Changes to a minibinder against a Sulfolobaceae protein

The target is a muconolactone isomerase domain-containing protein from Sulfolobaceae.

Target sequence: MMLFLLWFKIKQPTNITQKQLMEIWKREAEAAMPAVKAGKIKGLYKVTGRREVVAIIDVNSHEELDGILETLPIVKELGHSLTIEVTAIHPYENFYELMKKLLQ

Starting binder sequence: HGPSRRARRFRRELQRMIRDGESDIDIVAFFLKFLNNGKYSKEDLKVIDEAKDELIEYLKREASSSDSDESSVSEAYISMVNVFVKAAR

Computed backbone of the complex, before any changes:
């Protein structure tokens, strides 16, 4: 289990309408839903009022993470306007157990 | 003999979901959820590969019968299925 926090940010595209952006977002949401329902995506959150999404994903490797990112419609259609910040995280309970072990 | 009972039930249920016209989101989620369960025998991996081929064939039909916007979602599902099957090995 490797957990990553993903922060997707879309800069204002100058060559598409608001309706076109809404259509891309809808397809992106549809593309993500199987992984959410299957538990591969542990959390998926739209940032209210901003063109941003936050996700928590469980993968087995960095290659798997990149492979998944390449499947996304928003990466394919708006990749020029898209920034993805990737942060490695782990469960706080595991950190707590580590602290107990180190203080033995 | 051959694949496990769990793998055989998985393939039958996937085929039923496709036949009965369940949503593509639910069908793909069902497939991906089976891949969460870790270790597979050689025979179970063969069932997974066959189920993958059946699912991809269905998704290609969905993509070809849809407008360009809806086909992009089906193509994303196909790509995602391939990525996760490769990762499960």
């Amino acid at each position: 289990m490797m957990l990553f926090l993903l922060w997707f940010k879309i800069k204002q595209p100058t060559n598409i309408t608001q309706k076109q952006l809404m259509e891309i977002w809808k397809r992106e949401a549809e593309a993500a839903m199987p992984a959410v329902k299957a538990g591969k995506i542990k959390g998926l959150y739209k940032v209210t009022g901003r063109r941003e999404v936050v996700a928590i994903i469980d993968v087995n490797s960095h290659e798997e993470l990149d492979g998944i990112l390449e499947t996304l419609p928003i990466v394919k259609e708006l990749g020029h306007s898209l920034t993805i910040e990737v942060t490695a995280i782990h469960p706080y309970e595991n950190f707590y157990e580590l602290m107990k072990k180190l203080l033995q | 003999h051959g694949p496990s009972r769990r793998a055989r039930r998985f393939r039958r249920e996937l085929q039923r979901m496709i036949r009965d016209g369940e949503s593509d989101i639910d069908i793909v989620a069902f497939f991906l959820k089976f891949l969460n369960n870790g270790k597979y025998s050689k025979e179970d991996l063969k069932v997974i590969d066959e189920a993958k081929d059946e699912l991809i064939e269905y998704l290609k039909r969905e993509a070809s019968s849809s407008d360009s916007d809806e086909s992009s979602v089906s193509e994303a599902y196909i790509s995602m299925v391939n990525v996760f099957v490769k990762a499960a090995r």

All structures here are computed, and their effects on binding are predictions that no experiment has tested.

1. Q: In the starting design, the first reference, binder Ala29 in helix 2 rests against target Pro34 and Lys37. Is A29G a help, a hindrance or neither for predicted binding? A: Neither, really, so the reference stays. Gly29 only grazes target Pro34, Lys37 and Ala38, which suggests that the lost methyl group contributes little.

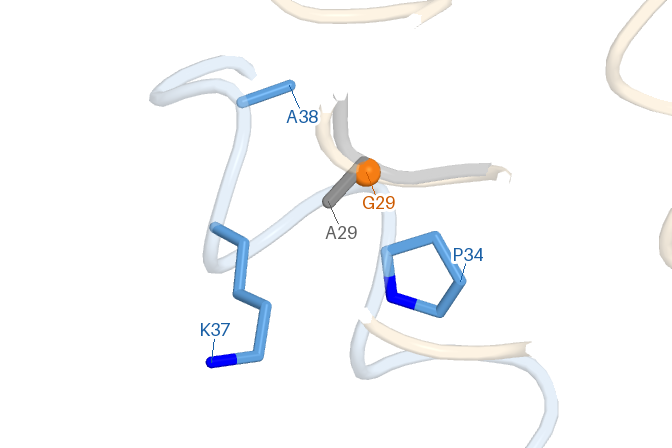
A29G beside target Pro34, Lys37 and Ala38, with the old side chain in gray, the new residue in orange and target residues in blue. Each close-up shows one of several predicted models, with close polar atoms joined by dashes; the description keeps to bonds found in a majority of the models.

2. Q: Binder Asp26 in helix 2 forms a salt bridge with target Lys37. True or false: D26Y strengthens predicted binding. A: False; predicted binding gets far weaker, and the change is dropped. Tyr26 finds no lasting contact, and binder Ala29 also loses touch with target Lys37. The carboxylate probably holds that lysine in place as a neutral ring cannot.

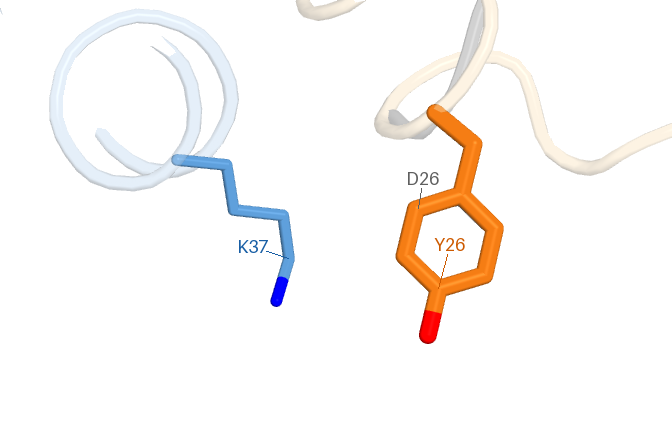
D26Y with target Lys37.

3. Q: Binder Val83 in helix 4 lies against target Gly67. Will V83N let the binder engage the target more strongly in the model? A: No, less strongly, so valine stays. Asn83 hydrogen-bonds to the backbone of target Gly67, but this apparently fails to repay the cost of replacing a nonpolar contact and pulling an amide out of water.

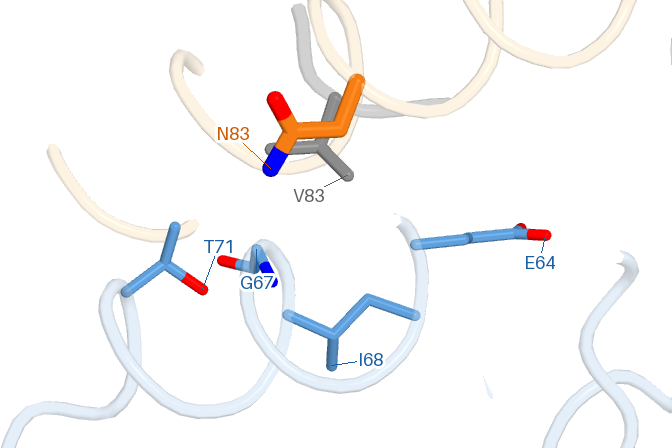
V83N with target Glu64, Gly67, Ile68 and Thr71.

4. Q: Binder Asn36, in a loop, hydrogen-bonds to the backbone of target Ala38 and touches target Lys40. What is your verdict on N36H: help, hindrance or neither? A: Neither, by prediction, and the reference stands. His36 has no stable contact with the target, so the asparagine's interactions seem dispensable.

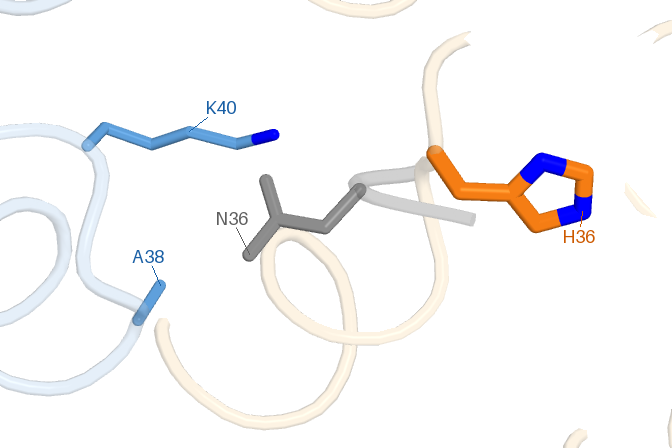
N36H with target Ala38 and Lys40.

5. Q: Binder Ser72 in helix 4 hydrogen-bonds to target Arg27. True or false: S72M strengthens modelled binding. A: False; it is essentially unchanged, and serine stays. Met72 leans on target Arg27 and Glu77. Binder Glu70 loses its salt bridge to target Lys26 but also escapes the like charge of target Glu30, so gains and losses may cancel.

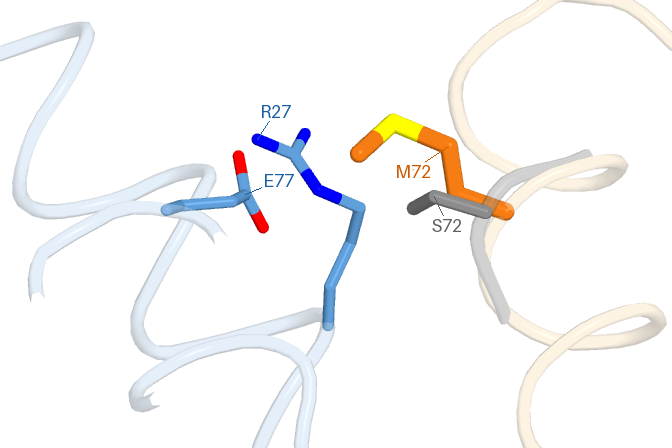
S72M with target Arg27 and Glu77.

6. Q: Binder Val73 in helix 4 nestles against target Arg27 and Glu30. Is V73F expected to make the binder engage more strongly? A: No, far less strongly by prediction, and the mutant is discarded. Phe73 touches only target Glu30, while binder Asp69 loses its packing against target Arg27 and binder Glu70 its bridge to target Lys26. The ring is probably too bulky and displaces this end of the helix.

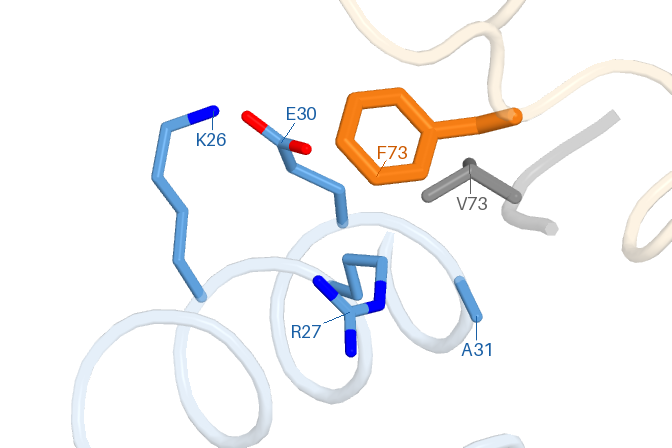
V73F with target Lys26, Arg27, Glu30 and Ala31.

7. Q: Binder Tyr77 in helix 4 contacts target Glu30, Ala31 and Pro34 and hydrogen-bonds to the Glu30 backbone. Does Y77W help predicted binding, hinder it or do neither? A: It helps, and this mutant becomes the reference. Trp77 keeps those contacts and also hydrogen-bonds to the backbone of target Ala31, while binder Met80 settles against target Thr71. The indole seems to suit this helix by combining a broad nonpolar face with a well-placed NH donor.

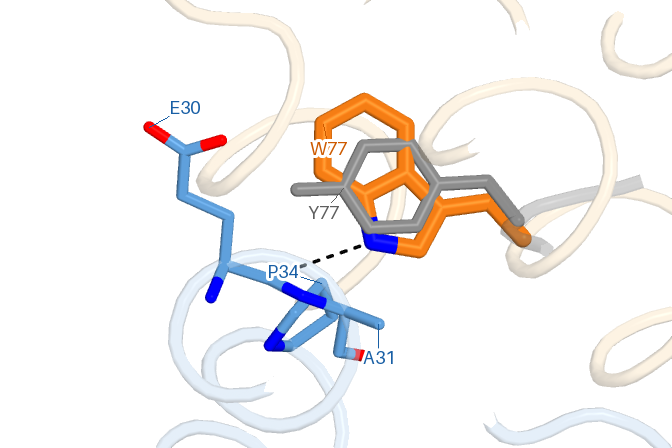
Y77W with target Glu30, Ala31 and Pro34.

8. Q: Binder Trp77 now covers target Glu30, Ala31 and Pro34, bonding to the backbone at Glu30 and Ala31. True or false: W77F strengthens computed binding. A: False; computed binding is far weaker, and tryptophan stays. Phe77 touches the same residues without hydrogen bonds, and binder Met80 leaves target Thr71. Tyrosine and tryptophan both carry a donor that phenylalanine lacks, which likely accounts for much of the loss.

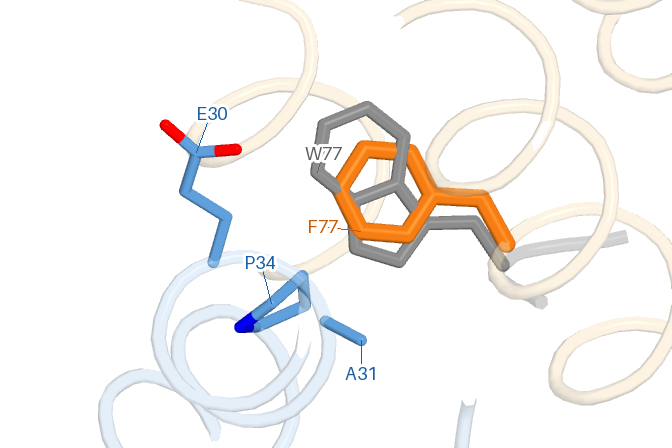
W77F with target Glu30, Ala31 and Pro34.

9. Q: Binder Trp77 again starts against target Glu30, Ala31 and Pro34, with its backbone hydrogen bonds intact. Will W77L give stronger modelled engagement? A: No, far weaker, so the reference holds. Leu77 reaches only target Ala31 and Pro34. Binder Ile25 gains a contact with target Glu30, but binder Asn36, Met80 and Phe84 lose theirs with target Ala38, Thr71 and Glu64, respectively. Without a ring or donor here, the binder probably sits differently.

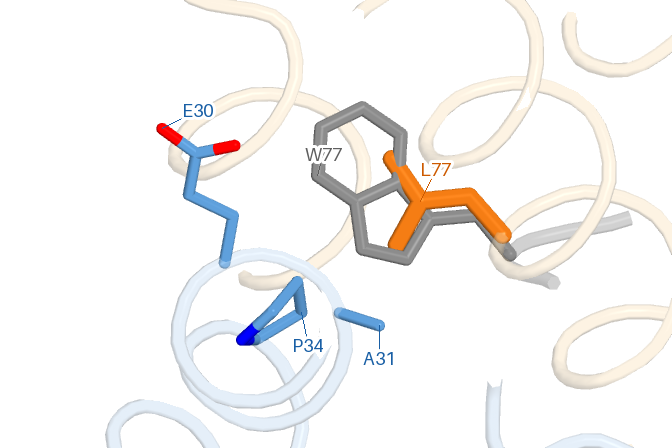
W77L with target Glu30, Ala31 and Pro34.

10. Q: Binder Phe84 in helix 4 presses on target Lys40, Glu64 and Ile68. How would you judge F84V: help, hindrance or neither? A: A help to predicted binding, and this mutant, which also carries Y77W, becomes the reference. Val84 touches only target Lys40, so the contacts do not explain the gain. Relief of crowding is one possibility.

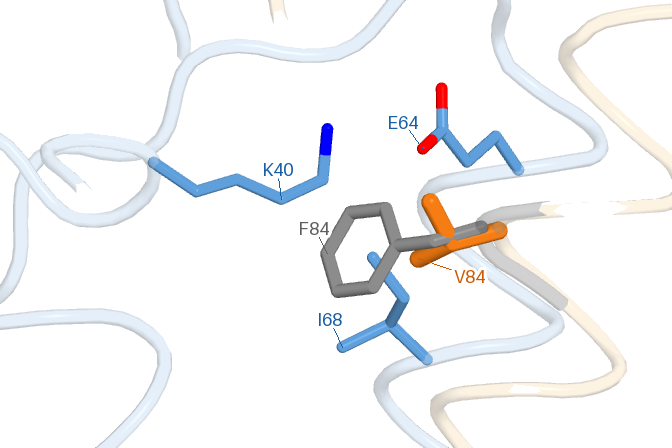
F84V with target Lys40, Glu64 and Ile68.

11. Q: Binder Asp69 in helix 4 lies against target Arg27 and forms a salt bridge with it. True or false: D69M strengthens predicted binding. A: False; it is essentially unchanged, and aspartate stays. Met69 makes no persistent target contact. The bridge may be worth little because water competes for both charges.

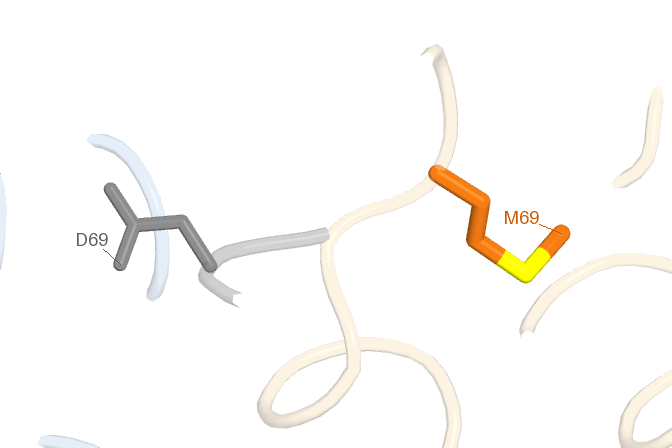
D69M, with the old binder laid onto the new pose and no target residue close enough to be drawn.

12. Q: Binder Asn37, in a loop, has no regular contact with the target. Will N37Y let the binder engage more strongly in the model? A: No, about as strongly, and the change is not kept. Tyr37 finds no lasting partner either, so its added surface presumably goes unused.

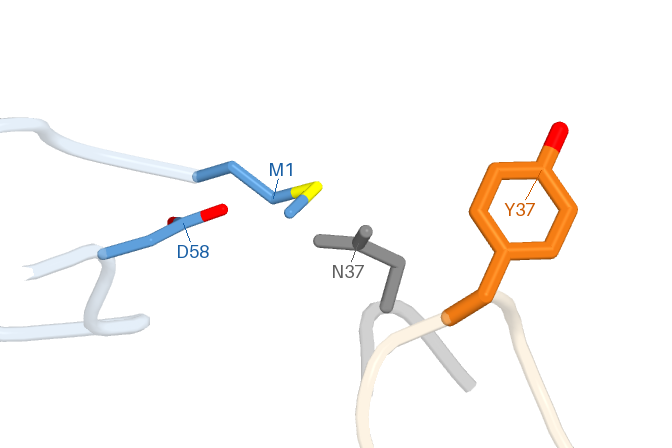
N37Y with target Met1 and Asp58.

13. Q: Binder Asp69 still touches target Arg27 and pairs with its charge. Is D69E a help, a hindrance or neither for computed binding? A: Neither, really, and the reference stays. Glu69 preserves both interactions but sits near the like charge of target Glu23. As with methionine, the position appears tolerant.

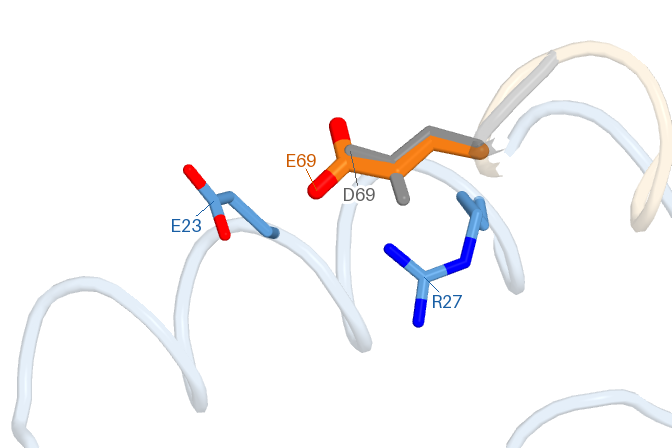
D69E with target Glu23 and Arg27.

14. Q: Binder Leu32 in helix 2 fits against target Pro34 and Ala35. True or false: L32A strengthens modelled binding. A: False; modelled binding gets weaker, so leucine stays. Ala32 merely brushes target Ala38. A methyl group is probably too short to cover the nonpolar patch that leucine shields from water.

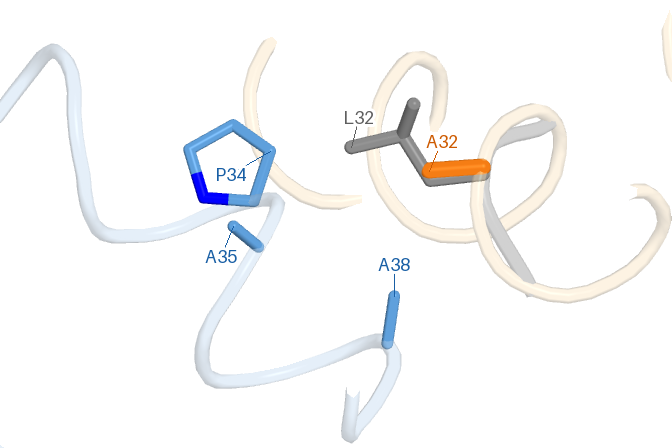
L32A with target Pro34, Ala35 and Ala38.

15. Q: In the current reference, binder Met80 in helix 4 only skims target Ala31, Ala35 and Thr71. Will M80S bring stronger predicted engagement? A: No, about the same, and methionine stays. Ser80 sits against target Thr71. The long side chain's glancing contacts seem to offer no advantage over a small polar one.

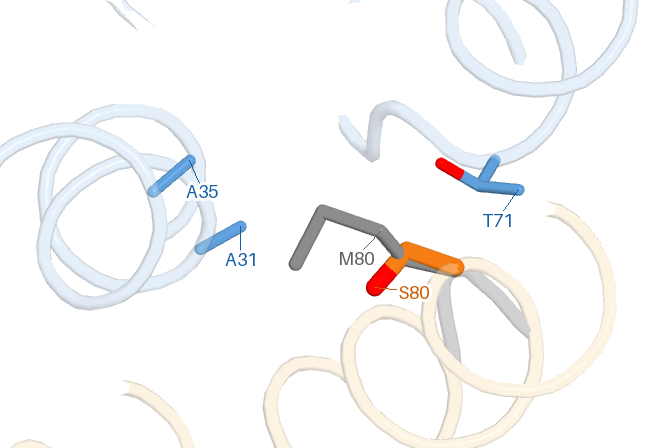
M80S with target Ala31, Ala35 and Thr71.

16. Q: Binder Leu32 covers target Pro34 and Ala35. What is your verdict on L32K: help, hindrance or neither? A: A large hindrance by prediction, and the change is dropped. The mutant cannot be placed reliably on the target, so its contacts are unknown. A plausible reason is that burying a charge on this nonpolar patch, near target Lys40, costs more than leaving it uncovered with alanine.

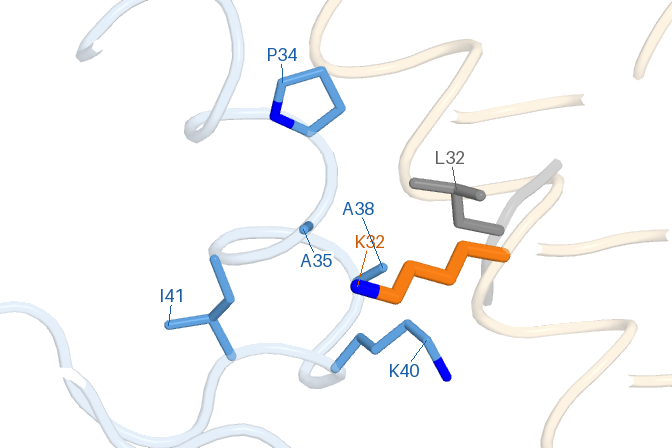
L32K laid onto the earlier design's pose, with target Pro34, Ala35, Ala38, Lys40 and Ile41.

17. Q: Binder Val83 now contacts target Glu64 and Gly67. True or false: V83S strengthens predicted binding. A: False; predicted binding weakens, and valine stays. Ser83 hardly reaches target Glu64, Gly67 and Ile68. New interactions of binder Asp69, Glu75 and Met80 with target Arg27, Lys76 and Ile68, respectively, do not compensate. Together with V83N, this suggests that the surface around the target's glycine prefers a nonpolar partner.

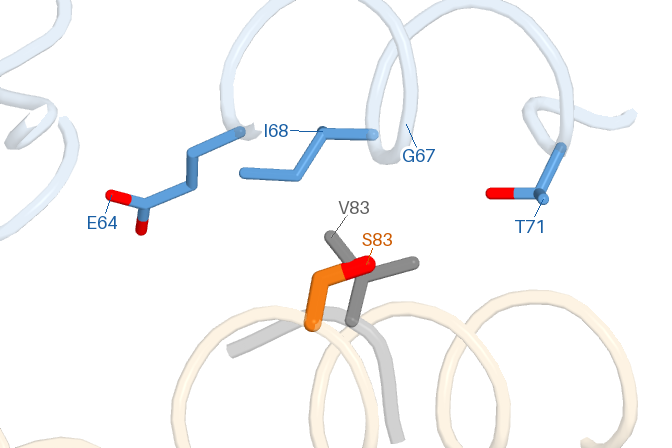
V83S with target Glu64, Gly67, Ile68 and Thr71.

18. Q: Binder Ile25 in helix 2 rests on target Met33, Pro34 and Lys37. Will I25L let the binder engage more strongly in the model? A: No, about as strongly, so isoleucine stays. Leu25 meets the same residues, suggesting that either branching pattern supplies enough nonpolar surface.

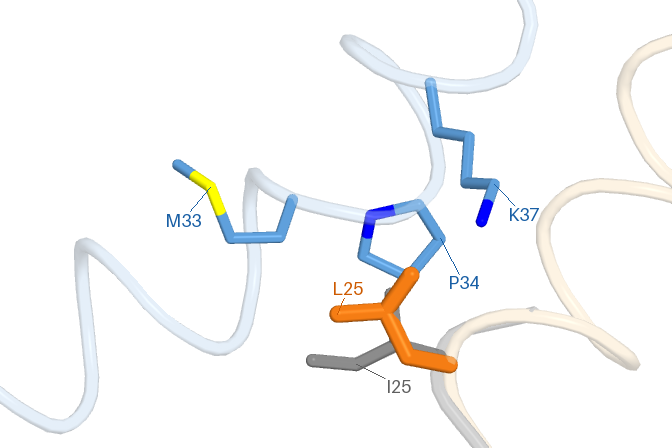
I25L with target Met33, Pro34 and Lys37.

The best design carries Y77W and F84V. It is predicted to bind far better than the start, and its interface is modelled with confidence.

Final binder sequence: HGPSRRARRFRRELQRMIRDGESDIDIVAFFLKFLNNGKYSKEDLKVIDEAKDELIEYLKREASSSDSDESSVSEAWISMVNVVVKAAR

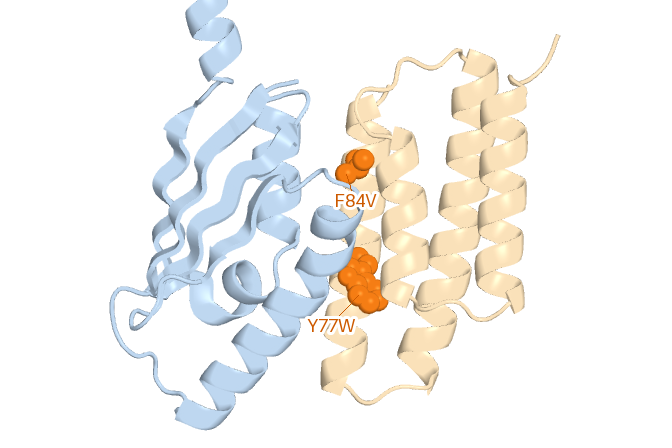
The whole final complex, with the target in pale blue, the binder in pale orange and the changed side chains, Trp77 and Val84, as orange spheres.

The predictions favor a binder whose helices 2 and 4 meet the target helix around Pro34. At binder position 77, they favor an aromatic side chain that can donate a hydrogen bond to the target backbone at Glu30 and Ala31, with tryptophan ahead of tyrosine. Binder position 32 calls for a sizeable nonpolar residue such as leucine over target Pro34 and Ala35, and position 26 for aspartate opposite target Lys37. Compact, nonpolar valine does best among the residues tried at binder positions 73, 83 and 84, facing target Arg27, Gly67 and Lys40, respectively.

Binder positions 25, 29, 36, 37, 69, 72 and 80 tolerate the changes tried without predicted gain, so a visible salt bridge or hydrogen bond need not be an important one. The predictions argue against phenylalanine at binder position 73 or 84, polar residues at 83, alanine and especially lysine at 32, tyrosine in place of the acid at 26, and side chains without a donor at 77.